# Shaping a minibinder for a Nocardioides N-6 DNA methylase

Target, an N-6 DNA methylase from Nocardioides, possibly a single domain: MADERERTEALATAYEDRLVAELPDERRTRGAFYTPPGLVDWILDRALTRGASRVLDPACGTGHFLVAAARRLGDVRAVHGSDLDPEAVRIARLRLQAEDPTVPAEEIAARVRVADGLTAWEGERFDAVVGNPPFLGQLKRRTAGQRGGL

Starting binder, 68 residues: MKELIKDMYEYSEKLQELLEAGDSEGFEKLMREAKEEMKKKHGVVFDAAEASNKGGLGFTMVAKLLVQ

Modelled complex:
């Protein structure tokens, strides 16, 4: 369990390092790809309340908020996320699976989707919706249906 | 849900632009407006944290469903 958590977190780090290297314009918003651990805790202190059972990150990336929320709630089934990048979603799913190996992989996959976060969750309700602006900026370009600013 | 997420993204973009411009007064004004509008329109507590990440400025947002 601890080794699998460490291994899957290393996948997230490698993914993020590649993302920074591939996007020259990202230097002005480079910090937007990294969410410091203390900031995650700060956000979740505000987002999560006693009895929270459904949390969404509609641009979850490799799952930093999802993993932290699942740990705080003691329940990987309580967190939901989406991202347009299949590799990010694959890593997020692996990280959540490492948090609770007893949960069937299909239940994690149903909760963490390769999808457009603007539309993927219509008709569903959540106790909290969280996000990091750098990931939200990427989602905005794709989910708004607008191309002005390419 | 779609409208909530859309509004969060729109406010996030505007807040980020003000942060990058160093317009702290504009940021605070827009944040107050966003909190009021998100509560009125969606019934949520909207909040954002200003954070400094590696190599740049950034912030995050949270929305929480208020019990009406």
């Amino acid at each position: 369990m601890a080794d699998e958590r460490e291994r899957t977190e290393a996948l997230a780090t490698a993914y993020e390092d590649r993302l920074v290297a591939e996007l020259p314009d990202e230097r002005r918003t480079r910090g937007a790809f990294y969410t410091p651990p203390g900031l995650v805790d700060w956000i979740l202190d505000r987002a999560l309340t006693r009895g929270a059972s459904r949390v969404l990150d509609p641009a979850c990336g490799t799952g930093h908020f999802l993993v932290a929320a699942a740990r705080r709630l003691g329940d990987v089934r309580a967190v939901h996320g989406s991202d347009l990048d299949p590799e990010a979603v694959r890593i997020a799913r692996l990280r959540l699976q490492a948090e609770d190996p007893t949960v069937p992989a299909e239940e994690i996959a149903a909760r963490v989707r390769v999808a457009d976060g603007l539309t993927a969750w219509e008709g569903e309700r959540f106790d909290a919706v969280v996000g990091n602006p750098p990931f939200l900026g990427q989602l905005k370009r794709r989910t708004a249906g607008q191309r002005g600013g390419l | 849900m779609k409208e909530l997420i859309k509004d969060m993204y729109e406010y996030s973009e505007k807040l980020q632009e003000l942060l990058e411009a160093g317009d702290s007064e504009g940021f605070e004004k827009l944040m107050r407006e966003a909190k009021e509008e998100m509560k009125k329109k969606h019934g949520v507590v909207f909040d954002a944290a200003e954070a400094s990440n590696k190599g740049g400025l950034g912030f995050t947002m949270v929305a929480k469903l208020l019990v009406q």

The site has a helical face (target L39, W42, I43, R46 and A47), a strand (target A128 to G131) and surrounding loops (including target P58, L118, W121, F126 and P133). The binder's second strand pairs with the target strand, its first strand lies against the helical face, and its first helix reaches the loops.

All structures and binding outcomes here are computed, not measured. Each mutant is built from the best design so far, called the reference, and compared with it. Swaps are always in the binder.

## 1. K2V + A49L + V62L

Predicted binding is much weaker, and no reliable pose emerges. In the reference, binder K2 rests on target L118, A49 on target W42, and V62 among target I43, A47 and V130. The larger leucines may crowd the helical face, but no swap is tested alone.

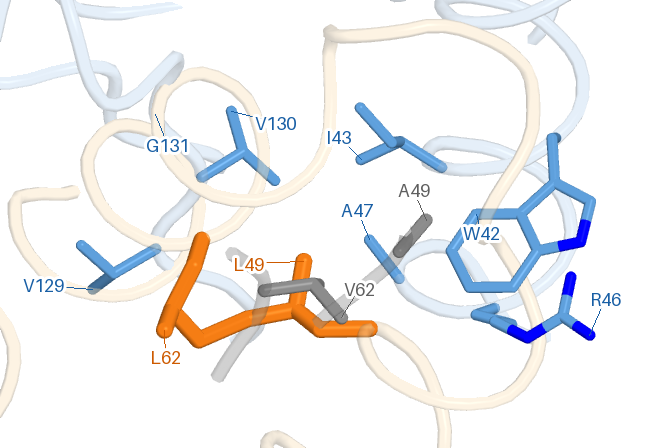
V62L and A49L overlaid on the reference pose near target W42, I43 and V130, with old side chains gray, new ones orange and target residues blue. The close-ups each come from a single predicted structure, whose polar contacts are dashed; the text follows the consensus of the predictions, so the two can differ.

## 2. M1P + I5D + E13Q + A63H

This mutant ranks far worse and cannot be placed with confidence. Binder I5 normally touches target P58 and L118, while M1 meets target W121, F126 and V129. Aspartate and proline probably suit this greasy patch poorly. The histidine also falls within the paired strand.

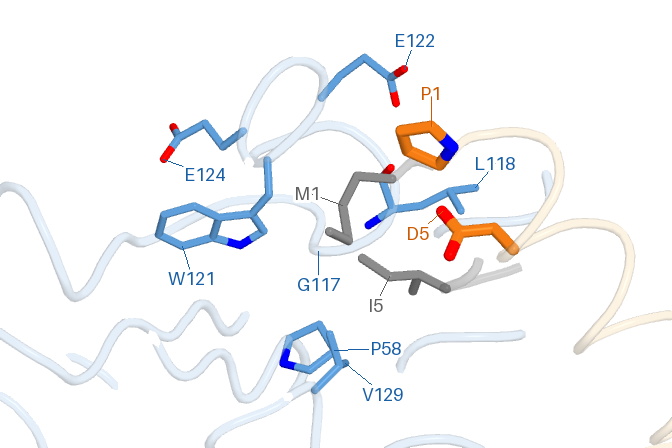
I5D and M1P overlaid on the reference pose near target P58, L118 and W121.

## 3. I5A + K6S + K64I + L65D

A much weaker binder is expected, with its pose unresolved. Alanine shortens the side chain facing target P58 and L118. Binder L65, whose backbone bonds to target D127, becomes an acid that might repel that aspartate.

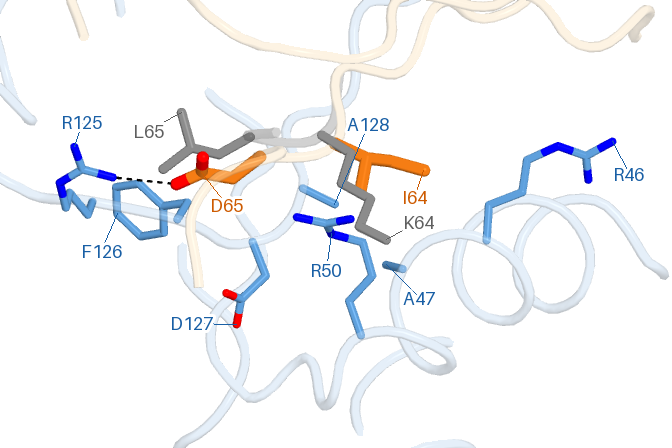
K64I and L65D near target R46, R125 and D127.

## 4. I5E + Y9L + A49G

These swaps are expected to reduce affinity sharply and yield no dependable pose. Binder I5 and Y9 both cover target P58 in the reference, and A49 touches target W42. Every replacement of I5 so far accompanies a lost pose, suggesting a need for hydrophobic bulk, though other swaps are always present.

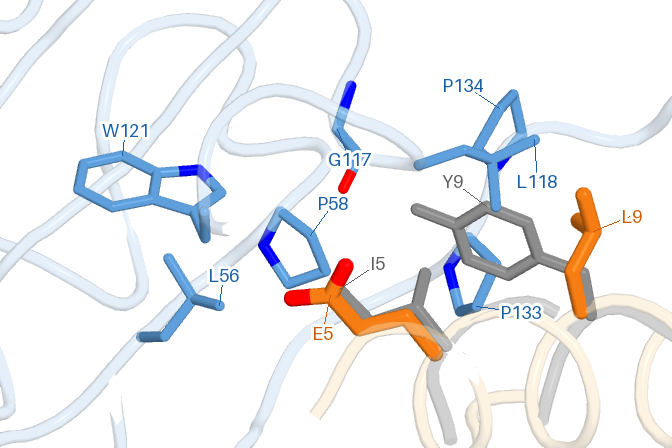
I5E and Y9L near target P58, L118 and P134.

## 5. M61Y

Predicted binding is essentially unchanged, so the starting design remains the reference. Binder M61 makes a backbone hydrogen bond to target G131, whereas the tyrosine only grazes target I43, V130 and G131. The pose shifts, and binder F59 leaves target P133.

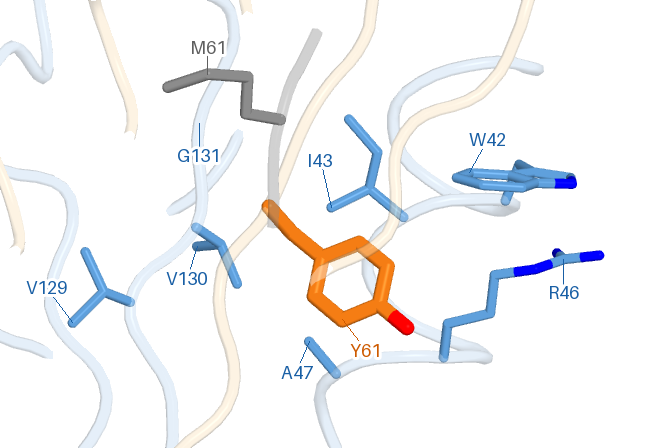
M61Y near target I43, V130 and G131.

## 6. E13N + G58H + M61Y + L65R

This mutant outperforms the reference in silico and replaces it. In a shifted pose, binder Y61 keeps the backbone bond to target G131 and lies along target V130 to P133, although binder F59 loses P133. Binder H58 adds a hydrogen bond to target N132, where glycine made no lasting contact.

Binder R65 preserves the backbone bond to target D127 despite the nearby positive charge of target R125, and N13 has no steady partner. Since M61Y alone is neutral, the gain appears to need at least one of its companions.

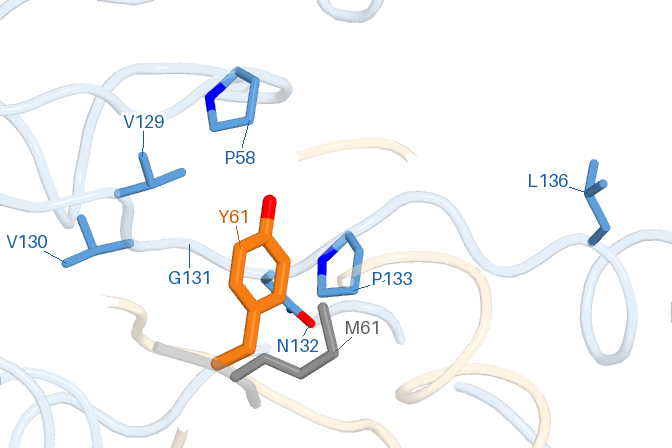
M61Y near target V130, G131, N132 and P133.

## 7. M1I + E17A + N53E + R65Y

Predicted binding is weaker. Binder I1 keeps target F126 but trades W121 for E122, and binder K64 loses its hydrogen bond to the backbone of target R46. Binder Y65 settles on target F126 and D127 and removes a like-charge pairing, evidently without compensating. Positions 17 and 53 have no steady contact before or after.

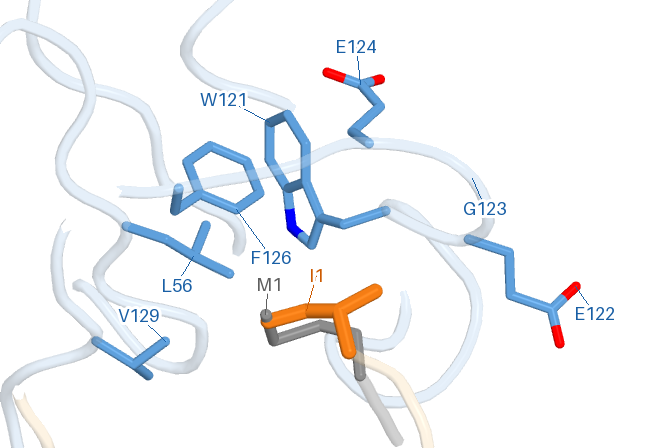
M1I near target W121, E122 and F126.

## 8. D47S

The mutant ranks worse. Binder D47 only brushes target W42 and R46 in this reference; serine brushes R46 alone, and the pose shifts. Such faint contacts explain little, though a negative charge near the arginine may help.

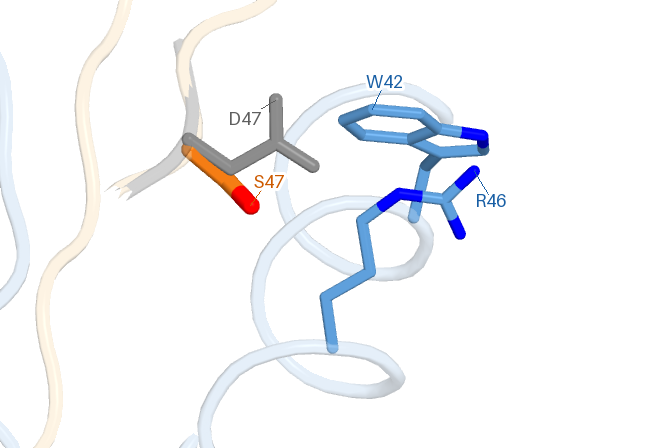
D47S beside target W42 and R46.

## 9. T60A

Predicted binding is much stronger, and this mutant becomes the reference. Binder T60 presses on target I43, F65 and N132, while alanine sits against target L39 and I43. Binder Q16, N53 and V62 gain contacts with target L136, P36 and R46 respectively, although K64 loses its bond to the R46 backbone. A small nonpolar side chain probably lets the strand seat better than branched, polar threonine does.

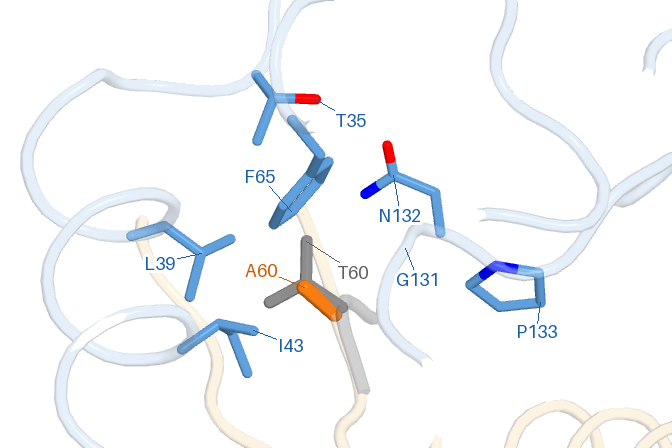
T60A among target L39, I43, F65 and N132.

## 10. A49M + F59N + A63T + K64R

This combination underperforms badly in silico. Binder T63 touches target A47 but lacks alanine's backbone bond to target V129, and N59 lacks phenylalanine's backbone bond to target N132. Binder R64 gives up a hydrogen bond to target T49 and approaches the like-charged target R125.

Binder M49 adds contact with target L39, but D47 loses its salt bridge to target R46. Frayed strand pairing is a plausible cause of the decline.

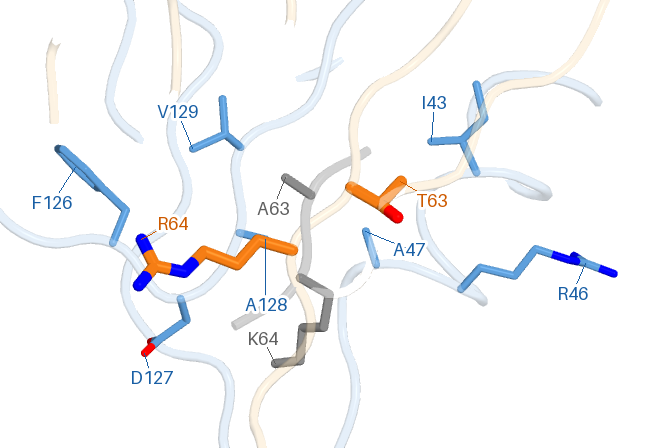
K64R and A63T near target R46, A47, D127 and V129.

## 11. Y9D + F59M + Y61V

The mutant ranks about level with the reference, which is retained. Binder D9 leaves the tyrosine's site on target P58, L118 and P134 and hydrogen-bonds to the backbone of target F135. Binder V61 covers less of the strand but keeps the bond to target G131 and also reaches F135. Binder M59 still touches target P133, without the bond to N132. New contacts seem to offset lost ones.

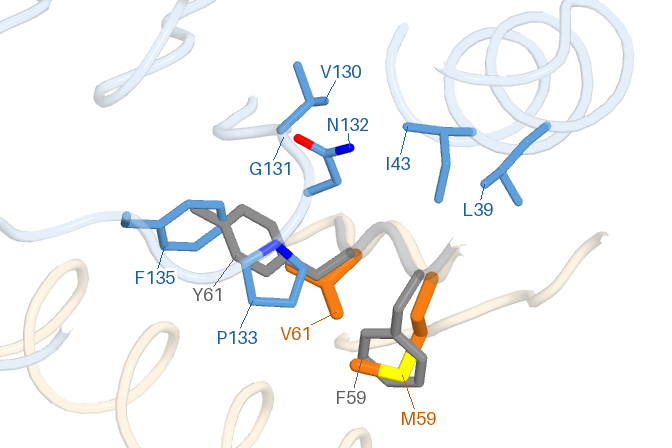
Y61V and F59M near target G131, P133 and F135.

## 12. M1W + E50D + N53S + K64S

Predicted binding is far weaker, with no trustworthy pose. Tryptophan may be too bulky where binder M1 meets target W121 and F126. The serines replace binder N53, which bonds to the backbone of target Y34, and K64, which bonds to target T49. The individual effects cannot be separated.

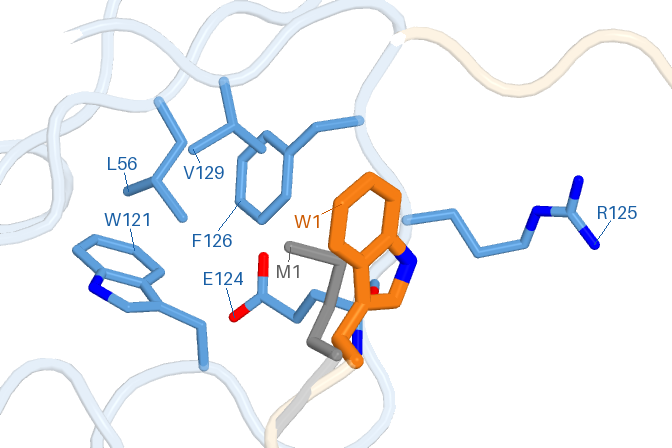
M1W near target W121, F126 and V129.

## 13. V62A

This swap is expected to reduce affinity. Binder V62 spans target I43, R46, A47 and V130, while alanine reaches only I43. The salt bridge from binder D47 to target R46 and the hydrogen bond from binder K64 to target T49 also disappear. Valine likely fills space between helix and strand and steadies its neighbors.

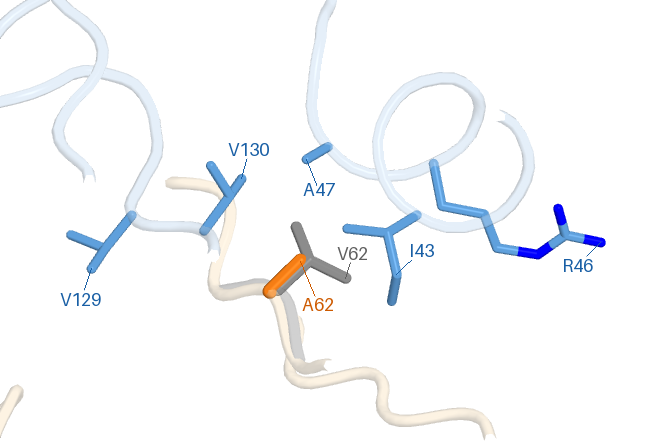
V62A among target I43, R46, A47 and V130.

## 14. Y9W + A48V + A49K

A stronger binder is expected, and it takes over as the reference. Binder W9 keeps the tyrosine's contacts with target P58, L118 and P134 and adds G117. Binder K49 extends from target W42 to L39, presumably using its hydrocarbon stem, while V48 only skims W42, as alanine did. Broader nonpolar coverage may outweigh the loss of the salt bridge between binder D47 and target R46, but no single swap can claim the gain.

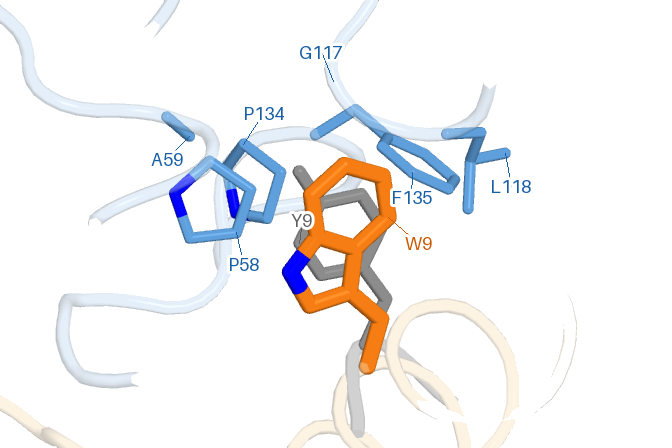
Y9W near target P58, G117, L118 and P134.

## 15. K2R

Predicted binding holds steady, and the swap is not kept. Binder R2 rests on target L118 as lysine does, though without the backbone hydrogen bond to target E122. Either long, basic side chain seems adequate.

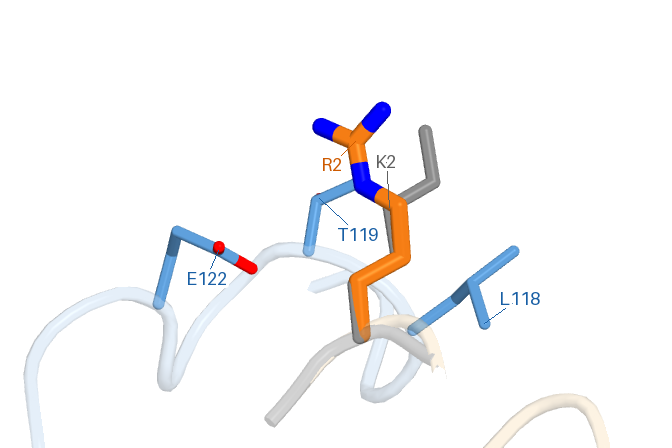
K2R beside target L118 and E122.

## 16. N13G + E50D + K54R + Y61E

The mutant ranks much worse and has no convincing pose. Glutamate puts a charge where binder Y61 covers target V130 to P133, which could be costly to bury. The other three positions touch the target only lightly, although glycine may also loosen the binder's first helix.

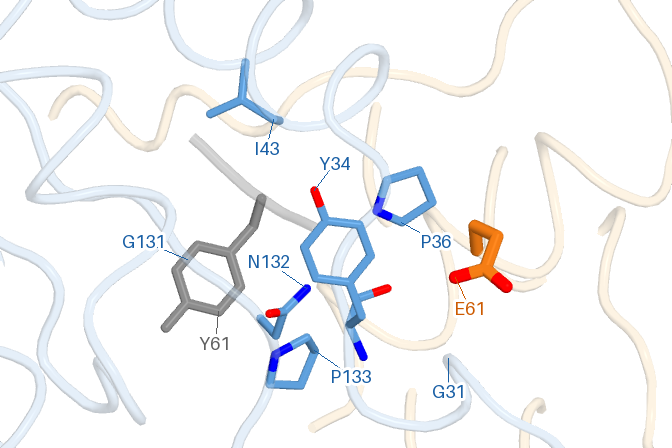
Y61E overlaid on the reference pose near target G131, N132 and P133.

## 17. L4Q + E17R + A51N + Y61L

Predicted binding is far weaker. Binder L61 retains target P133 and the backbone bond to G131 but covers less than tyrosine. Binder N51 still touches target L39, yet the adjoining binder loop lets go: N53 loses target Y34 and P36, and G55 its backbone bond to target R30. Positions 4 and 17 show no change in contact. Because valine is tolerated at 61 in mutant 11, the loop's release may matter more than the missing ring.

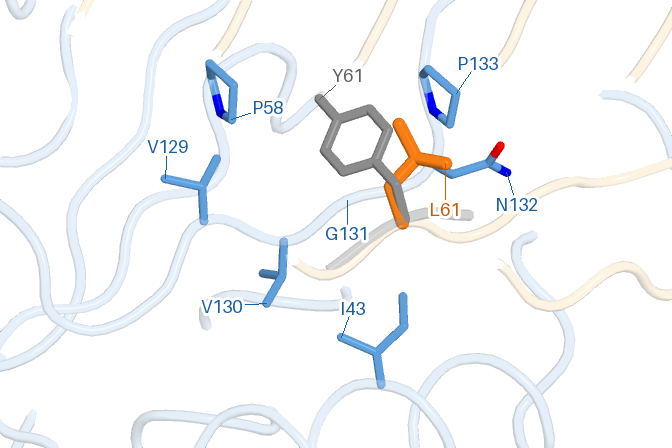
Y61L near target V130, G131 and P133.

## 18. K2R + V62A + K64R

Affinity is expected to stay about the same, and the reference stands. Binder A62 again touches only target I43, while R2 keeps the lysine's contacts. Binder R64 holds target A47, adds T49 and hydrogen-bonds to the backbone of target R46. This may repay the cost of V62A seen in mutant 13, though the reference has changed since then.

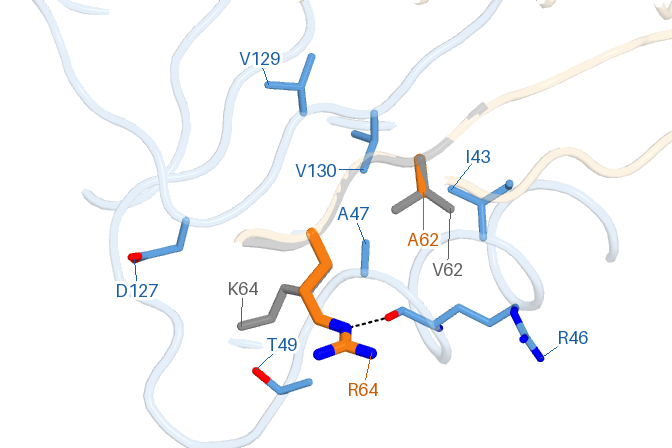
K64R and V62A near target I43, R46, A47 and T49.

## 19. F59V

The mutant ranks neither better nor worse and is not adopted. Binder position 59 bonds to target N132 through its backbone with either side chain, so the ring appears dispensable.

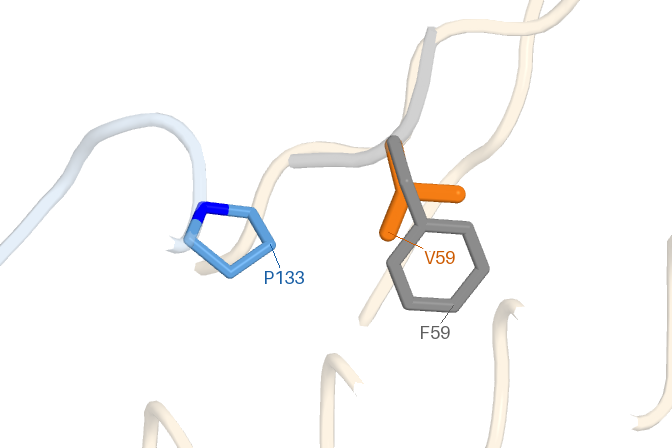
F59V beside target P133.

## What the target wants

The best design is mutant 14, carrying Y9W + E13N + A48V + A49K + G58H + T60A + M61Y + L65R. It ranks far better than the start, and its interface is predicted with confidence.

Final binder: MKELIKDMWEYSNKLQELLEAGDSEGFEKLMREAKEEMKKKHGVVFDVKEASNKGGLHFAYVAKRLVQ

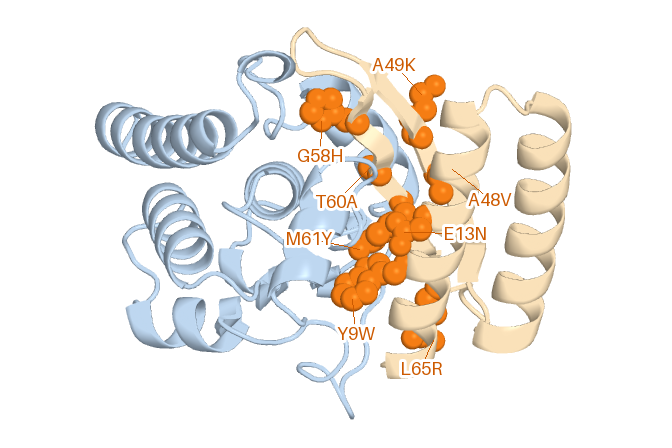
The final complex, with the target pale blue, the binder pale orange and side chains that differ from the start as orange spheres.

The predictions favor an intact strand pairing, with binder positions 61, 63 and 65 bonded to the backbones of target G131, V129 and D127. Facing the target helix, they favor a small alanine at binder 60, the clearest single gain, and valine at 62. The best design has tyrosine at 61, alanine at 63 and a histidine at 58 that reaches the target loop around G31.

Around target P58, L118 and W121, the modelled interface favors nonpolar cover from binder M1, I5 and W9. Binder D47 and K49 lie against target W42, while N53 and G55 fasten the binder's loop to target Y34 and R30. Positions 2 and 59 tolerate some variation.

The predictions discourage threonine at binder 60, serine at 47 and trimming 62 without compensation. With less certainty, since these swaps come in groups, they also discourage an acid or alanine at 5, an acid at 61, larger residues at 63 and changes that release the binder's loop.